The target is a fucolectin tachylectin-4 pentraxin-1 domain-containing protein from Labrus bergylta, or possibly one domain of it: CLETHFVDVFIHFTWLHQGKGLLLDPLANVAPNGQATQSSLYANNVHAVNVINGDMTGLCSHTANQSSPWWKLDLLAVHRVRAVTIFNRPDCCPKRLIGAEILIGNSSSTEVTQNPRCGTISSVEGTLTHTFHCGDMEGRYVVVILPGQKRILSLCEVEVYPAVASGAEEGSNKEFINQFWPQECQ

The starting design is a 67-residue, three-helix minibinder: SREREAIIMLEAKQLLREARLYLRKMKDSREAFRKFRRIARLILRALRRGDFDPDRIRREIRRIIEQ

Predicted starting complex, target first:
């Protein structure tokens, strides 16, 4: 069976729009609605807010070289968090992110013991993206912290996907996939 | 479950975004798009078959990019 022309439309749209296929985004990323801060600032243009602007090809955030640098997002309300995606920088220094811990909870503290951990980045080899399934952890704050001495935290995008996306259609993924093949071929 | 299906779709989206990022740095834009098309089809077929394994697909993506 032959693929429908919708495959070509989907591929071109995804290519043009940073992989943001309209029909492949089942949940709304809520990170841009929040307020981001970080522990220090390497330069004037690498602010914490760069990480939640929805453009992973733009400017990133970078802390200064310090002990246990962190980036913190206040979601402004408690959310049930299904998944968090971390985008590493694509241009250099990928190993900076090794050891980073993703914390989700209701404490505004950035200390590793003050909010539950969703995950840890243990390897950066062969990937720029790190997606953690957080098991519907509840939290107002998302913290990315890099424990240890003489660390630099570099982040290009953080996305937060709630367990229940207000107003979003989570319809059948089978229906979405089936658009690419005629019904008789399924 | 619906939760697992949503995670799989999110993983597929992120793999496509990552592949696009690497490929748009190539000088030959026609070759880059052809590789992207191959990767997108690989992912879509894995989703259709129900055998989506992100680690395996990431390795296949790397092979395509490096050809």
């Amino acid at each position: 069976c032959l693929e429908t022309h919708f495959v070509d439309v989907f591929i071109h749209f995804t290519w043009l729009h940073q992989g943001k296929g309209l029909l492949l985004d089942p949940l709304a990323n809520v990170a841009p609605n929040g307020q981001a801060t970080q522990s220090s600032l390497y330069a004037n243009n690498v602010h914490a807010v760069n990480v939640i602007n929805g453009d992973m090809t733009g400017l990133c955030s970078h802390t200064a070289n310090q002990s246990s640098p962190w980036w913190k997002l206040d979601l402004l309300a408690v959310h049930r968090v299904r998944a968090v995606t971390i985008f590493n920088r694509p241009d250099c220094c990928p190993k900076r992110l090794i050891g980073a811990e993703i914390l989700i909870g209701n404490s505004s503290s950035t200390e590793v013991t003050q909010n539950p951990r969703c995950g840890t980045i243990s390897s950066v080899e062969g990937t720029l993206t790190h997606t953690f399934h957080c098991g519907d952890m509840e939290g107002r704050y998302v913290v990315v912290i890099l424990p240890g001495q003489k660390r630099i935290l570099s982040l290009c995008e953080v996305e937060v996907y709630p367990a229940v996306a207000s107003g979003a259609e989570e319809g059948s993924n089978k229906e979405f996939i089936n658009q690419f093949w005629p019904q008789e071929c399924q | 479950s619906r939760e697992r299906e949503a995670i799989i779709m999110l993983e597929a989206k992120q793999l496509l975004r990552e592949a696009r990022l690497y490929l748009r740095k190539m000088k030959d834009s026609r070759e880059a798009f052809r590789k992207f098309r191959r990767i997108a089809r690989l992912i879509l077929r894995a989703l259709r078959r129900g055998d989506f394994d992100p680690d395996r697909i990431r390795r296949e993506i790397r092979r395509i990019i490096e050809q």

The binder's first helix crosses a strand surface on the target that includes Thr85, Phe87, Thr129, Glu159 and Tyr161. Its second helix lies against the target's helical residues Ile11, Thr14 and Trp15 and reaches Ile177 and Trp181. All structures and outcomes here are computed, and none has been tested in the laboratory. Each mutant of the binder is compared with the reference, the best design so far, which changes only when a mutant outscores it.

Lys13Val, in the first helix, scores below the reference. Lysine forms a salt bridge with the target's Asp25 and a hydrogen bond to its Tyr161. The mutant has no reliable pose, but short, nonpolar valine can supply neither interaction, which probably explains the loss.

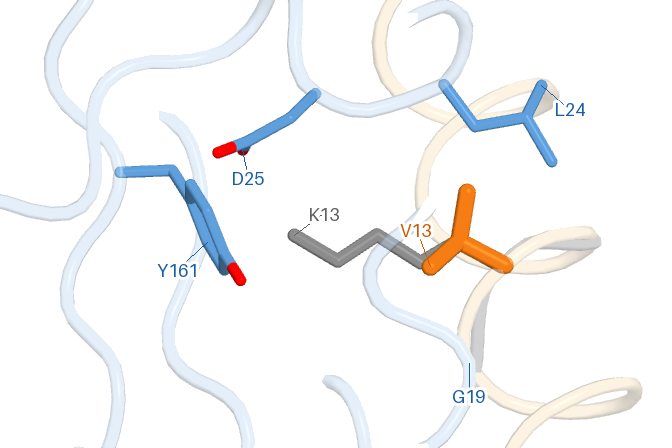
Lys13Val near the target's Asp25 and Tyr161, with the old side chain gray, the new one orange and target residues blue. Only one of the repeated predictions is pictured each time, with dashes for its possible hydrogen bonds; the text follows the consensus of the predictions, so the two can differ.

Leu10Tyr underperforms badly in silico. This first-helix leucine rests on the target's Thr131 and Tyr161. The mutant cannot be placed with confidence, and a long, rigid ring may simply not fit between helix and strands.

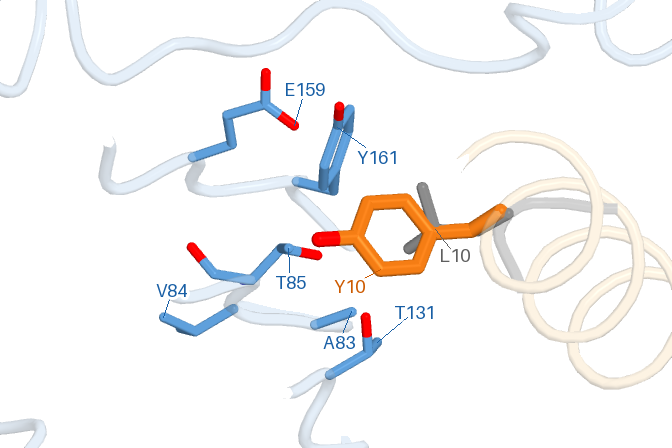
Leu10Tyr overlaid on the earlier pose, near the target's Thr131 and Tyr161.

Glu18Thr with Phe36Met gives a much poorer predicted binder. Glu18 hydrogen-bonds to the target's Thr129 and Leu128 backbone, while Phe36, in the second helix, covers the target's Ile11, Thr14 and Trp15. Threonine has less reach and methionine lacks a flat ring, so either could be responsible. No dependable pose emerges.

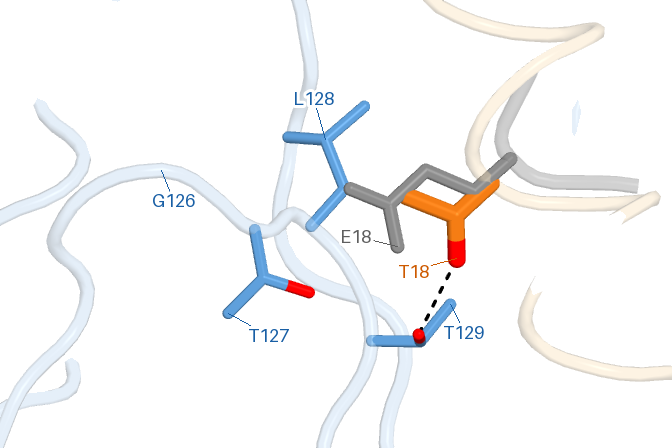
Glu18Thr beside the target's Thr127, Leu128 and Thr129.

Arg17Tyr combined with Arg48Ile scores below the reference. Arg17 pairs with the target's Glu159, bonds to its Gln18 backbone and lies across its Met56 and Phe87. Arg48, in the second helix, touches the target's Ile177 and Trp181 and bonds to its Cys185 backbone. The mutant's pose is uncertain, but neither replacement can preserve arginine's charge.

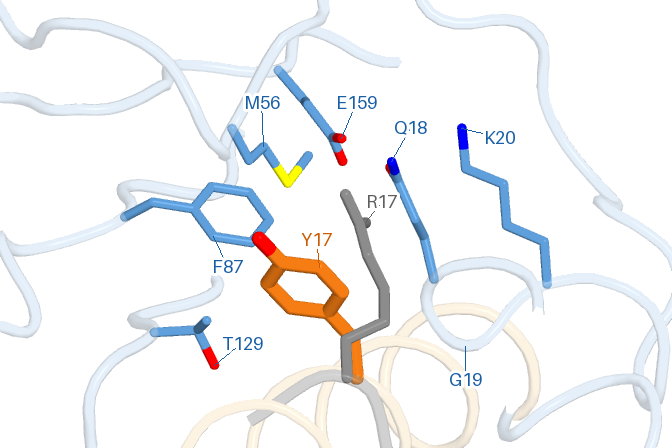
Arg17Tyr among the target's Gln18, Met56, Phe87 and Glu159.

The mutant carrying Glu5Phe and Ala32Tyr also underperforms in silico. Glu5 only grazes the target's Asn173, and Ala32 sits against its Trp15. Either new ring might crowd the interface, though without a trustworthy pose the cause stays open.

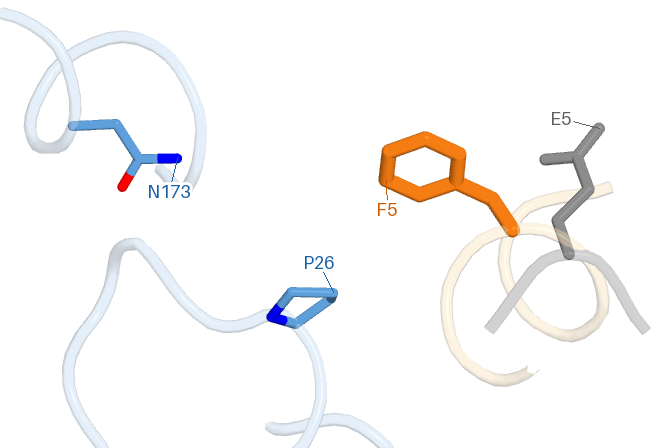
Glu5Phe near the target's Pro26 and Asn173.

Arg17Glu scores far below the reference. No convincing pose is found, but the substitution would put a negative charge where arginine paired with the target's Glu159. Attraction probably turns into repulsion.

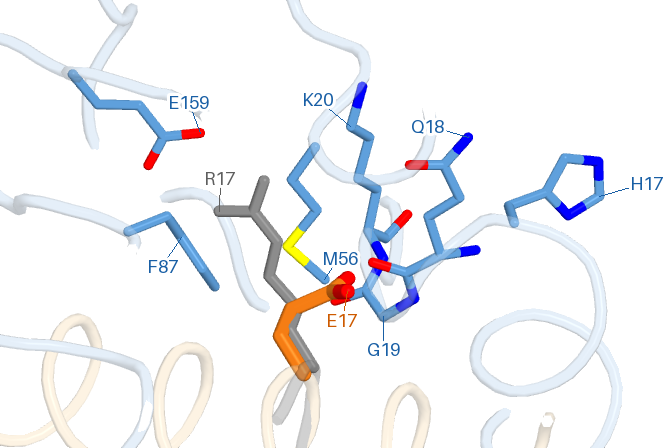
Arg17Glu overlaid on the earlier pose, near the target's Gln18, Phe87 and Glu159.

Arg48Ile alone scores level with the reference. Isoleucine gives up the bond to the target's Cys185 backbone but still contacts its Ile177 and Trp181, so nonpolar packing appears sufficient here. This points to Arg17Tyr as the harmful substitution in the earlier pair.

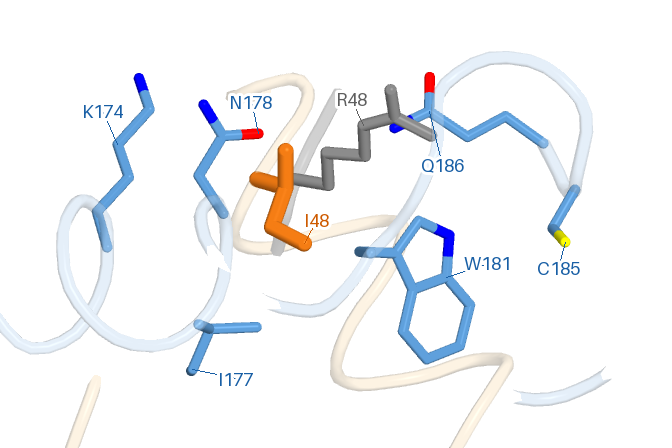
Arg48Ile beside the target's Ile177, Trp181 and Cys185.

Ala6Met with Phe36Trp performs about the same as the reference. Methionine reaches the target's Pro26 and Leu27, which alanine did not, and tryptophan keeps the old ring's partners while bonding to the target's Ile11 backbone. Elsewhere, the binder's Ala32 loses the target's Trp15 and Arg17 loses its backbone hydrogen bond, so gains and losses may cancel.

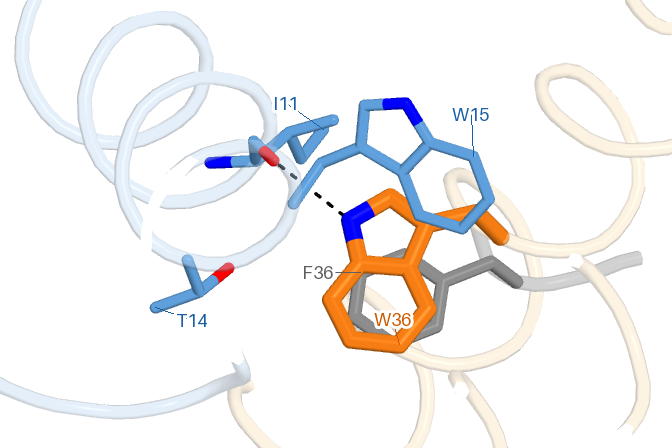
Phe36Trp against the target's Ile11, Thr14 and Trp15.

Gln14Met together with Leu21Val outperforms the reference in silico, and both first-helix substitutions are carried forward. Methionine stays on the target's Thr85 and Phe87 but forgoes glutamine's hydrogen bonds to Thr85 and Glu159. Valine keeps leucine's contact with the target's Pro90 and adds its Leu128, suggesting a snugger fit between these loops.

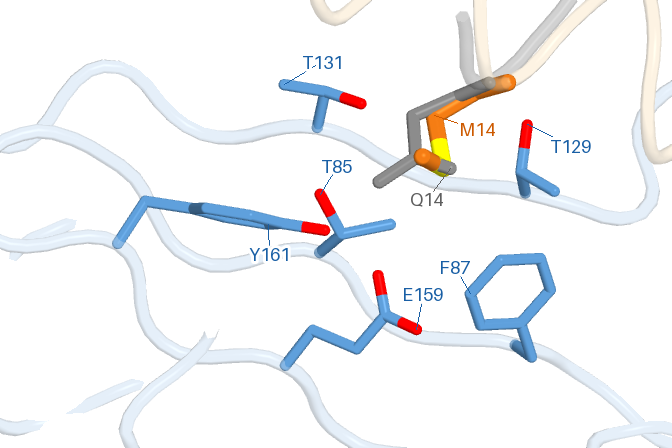
Gln14Met over the target's Thr85, Phe87 and Glu159.

The reversion Met14Gln scores about the same as this new reference, so methionine stays. Glutamine recovers its hydrogen bonds to the target's Thr85 and Glu159 without evident benefit. Position 14 seems to accept either chemistry, which makes Val21 the likely source of the preceding gain.

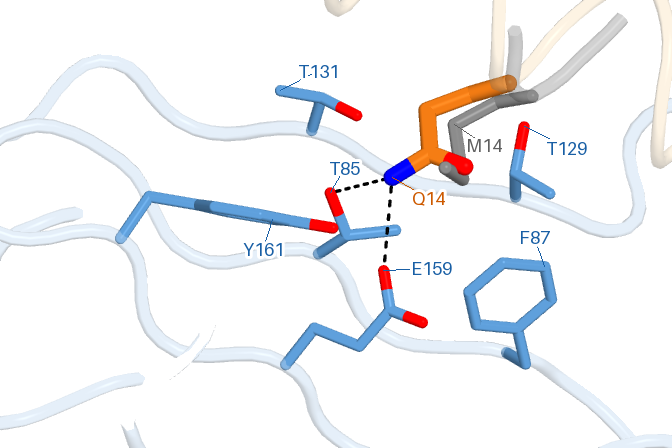
Met14Gln near the target's Thr85 and Glu159.

Phe36Tyr is a better predicted binder and becomes the reference. The ring still lies on the target's Ile11, Thr14 and Trp15, and its new hydroxyl bonds to Thr14. The benefit plausibly comes from satisfying that polar side chain with almost no change in shape.

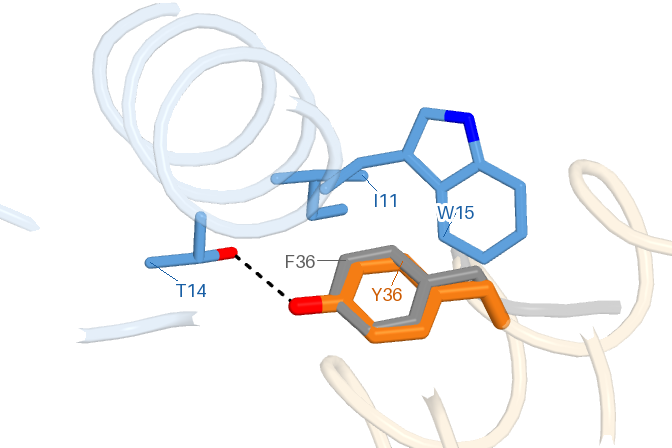
Phe36Tyr with the target's Ile11, Thr14 and Trp15.

Arg20Gln plus Arg48Gln falls far below the reference in score. Gln20, in the first helix, still contacts the target's Trp15 and Gln18, but trades a bond to the Trp15 backbone for bonds to the Thr14 and Gln18 backbones. Gln48 keeps the target's Trp181 and loses its Cys185. These modest changes do not readily explain so large a drop, although the earlier tolerance of Ile48 casts suspicion on position 20.

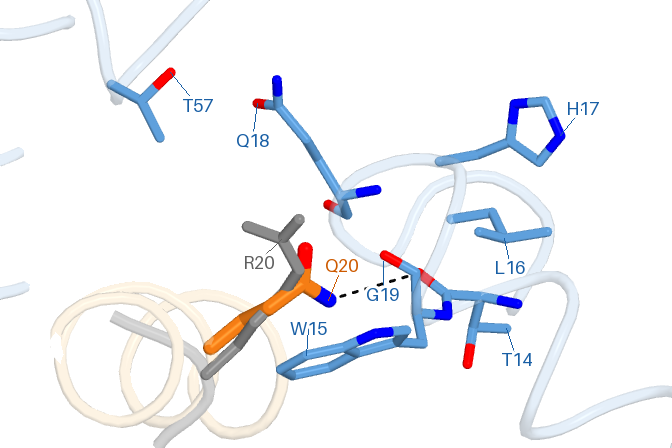
Arg20Gln beside the target's Thr14, Trp15 and Gln18.

Phe33Arg with Tyr36Phe is a poorer predicted binder. In the second helix, Phe33 covers the target's Ile11, His12 and Trp15, whereas arginine touches only Trp15. Phe36 forfeits the bond to the target's Thr14. Tyrosine has already outscored phenylalanine there, so the separate cost of Arg33 is unknown.

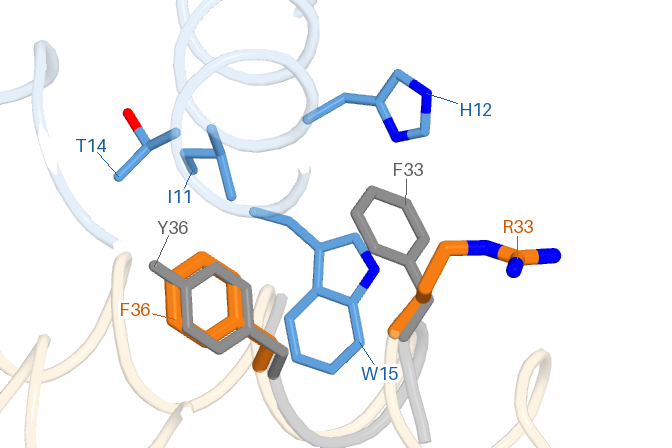
Tyr36Phe and Phe33Arg against the target's Ile11, His12, Thr14 and Trp15.

Arg2Ile and Glu18Val together underperform by a wide margin in silico. Isoleucine retains arginine's contact with the target's Glu170. Valine touches the target's Leu128 and Thr129 but cannot replace glutamate's hydrogen bonds to their backbones and to the Thr129 side chain. Those bonds are the likelier loss, though position 18 has not been changed alone.

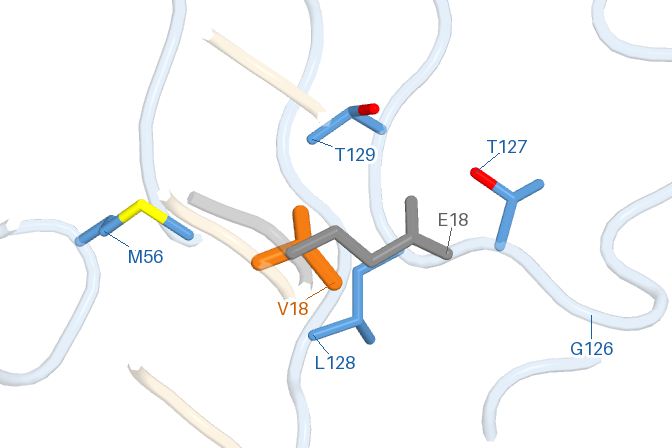
Glu18Val next to the target's Thr127, Leu128 and Thr129.

Tyr22Arg leaves the score essentially unchanged. This first-helix tyrosine rests on the target's Leu128, while arginine merely brushes that loop. The ring's contact may be dispensable, or offset by a new bond from the binder's Glu18 to the target's Thr127.

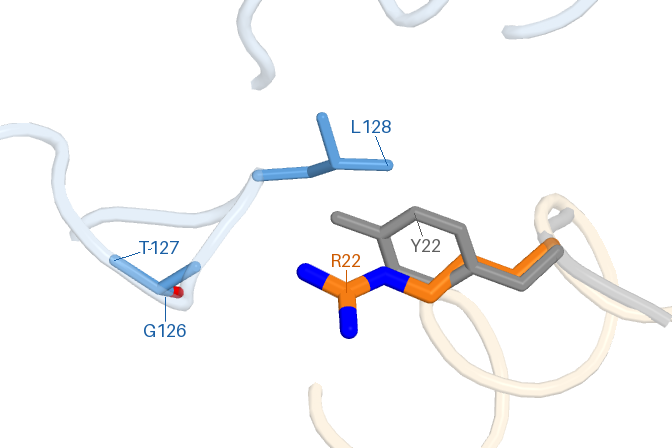
Tyr22Arg by the target's Gly126, Thr127 and Leu128.

Glu3Asp scores on a par with the reference. Both acids touch the target's Arg82, and the shorter aspartate also forms a salt bridge with it. A charge pair near the end of the helix may be too exposed to water to contribute much.

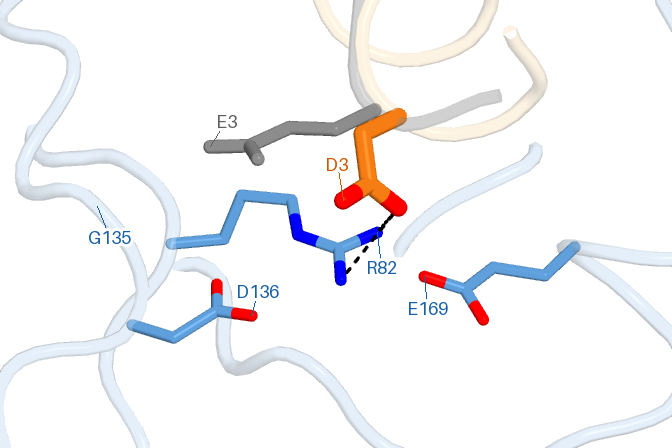
Glu3Asp near the target's Arg82 and Asp136.

Glu5Leu with Leu10Ile scores above the reference, and both are kept. Where glutamate hardly met the target, leucine lies against its Glu170, Asn173, Lys174 and Ile177. Ile10 holds the target's Tyr161 and exchanges Thr131 for Leu27, and the binder's Lys13 gains a salt bridge to the target's Glu159. Broader nonpolar packing is a reasonable explanation, but the credit cannot be divided between the substitutions.

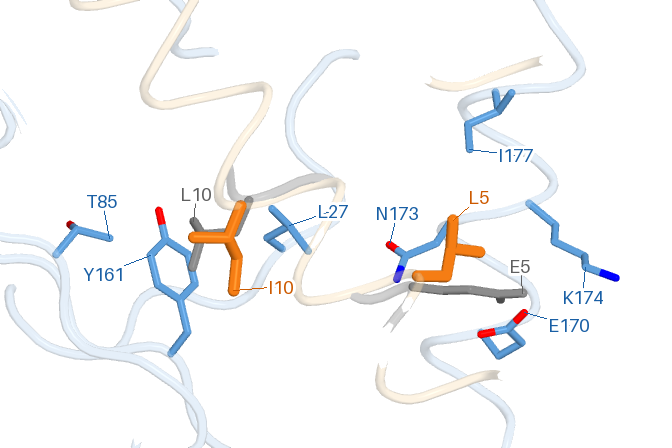
Leu10Ile and Glu5Leu among the target's Leu27, Tyr161, Asn173 and Ile177.

Arg20Lys paired with Ala40Gln is a far poorer predicted binder. Arg20 lies on the target's Trp15 and Gln18 and bonds to its Thr14 and Trp15 backbones, but lysine scarcely reaches Gln18. In the second helix, Ala40 touches the target's Ile11, whereas glutamine meets its Trp15, and the whole binder shifts. Losing arginine's branched hydrogen-bonding group, crowding position 40, or both could be responsible.

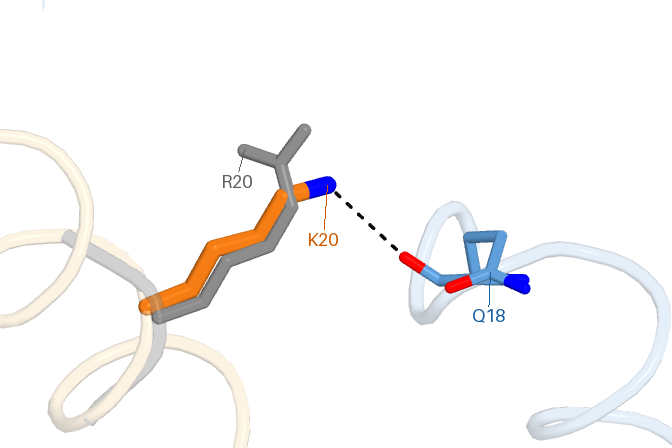
Arg20Lys near the target's Gln18, with the earlier binder overlaid on the new pose.

The best design overall carries Glu5Leu, Leu10Ile, Gln14Met, Leu21Val and Phe36Tyr. It scores far above the starting design and has a confidently predicted interface.

Its sequence is: SRERLAIIMIEAKMLLREARVYLRKMKDSREAFRKYRRIARLILRALRRGDFDPDRIRREIRRIIEQ

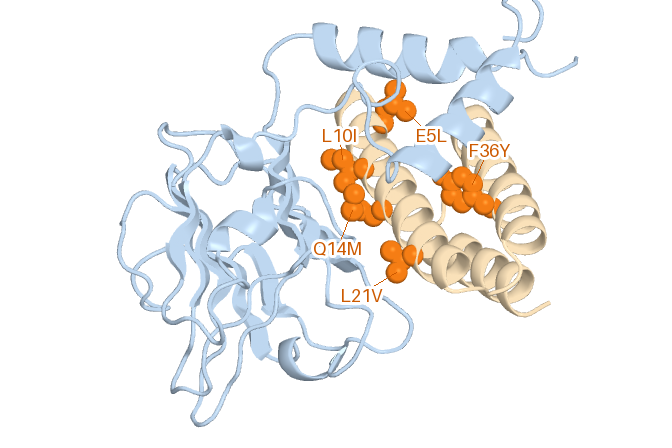
The final complex, with the target pale blue, the binder pale orange and side chains that differ from the start as orange spheres.

Against this target, the predictions favor a first helix anchored by long, charged side chains. Lys13 and Arg17 complement the target's Asp25 and Glu159, and each has support from a single substitution. Glu18 and Arg20 bond to the target's backbone and also appear important, though that evidence comes from double mutants. Around these anchors, the predictions favor aliphatic residues of moderate size: Leu5 against the target's Asn173 and Ile177, Ile10 against its Tyr161, and Val21 between its Pro90 and Leu128.

On the second helix, the preferred arrangement covers the target's Ile11 and Trp15 with aromatic rings, notably a Tyr36 that bonds to its Thr14, and probably keeps positions 32 and 40 small. Binder positions 3, 14, 22 and 48 each tolerate at least one alternative. The changes to avoid are an acid at 17, tyrosine at 10, loss of the charged side chain at 13 or 17 and, less certainly, shorter replacements at 18 or 20.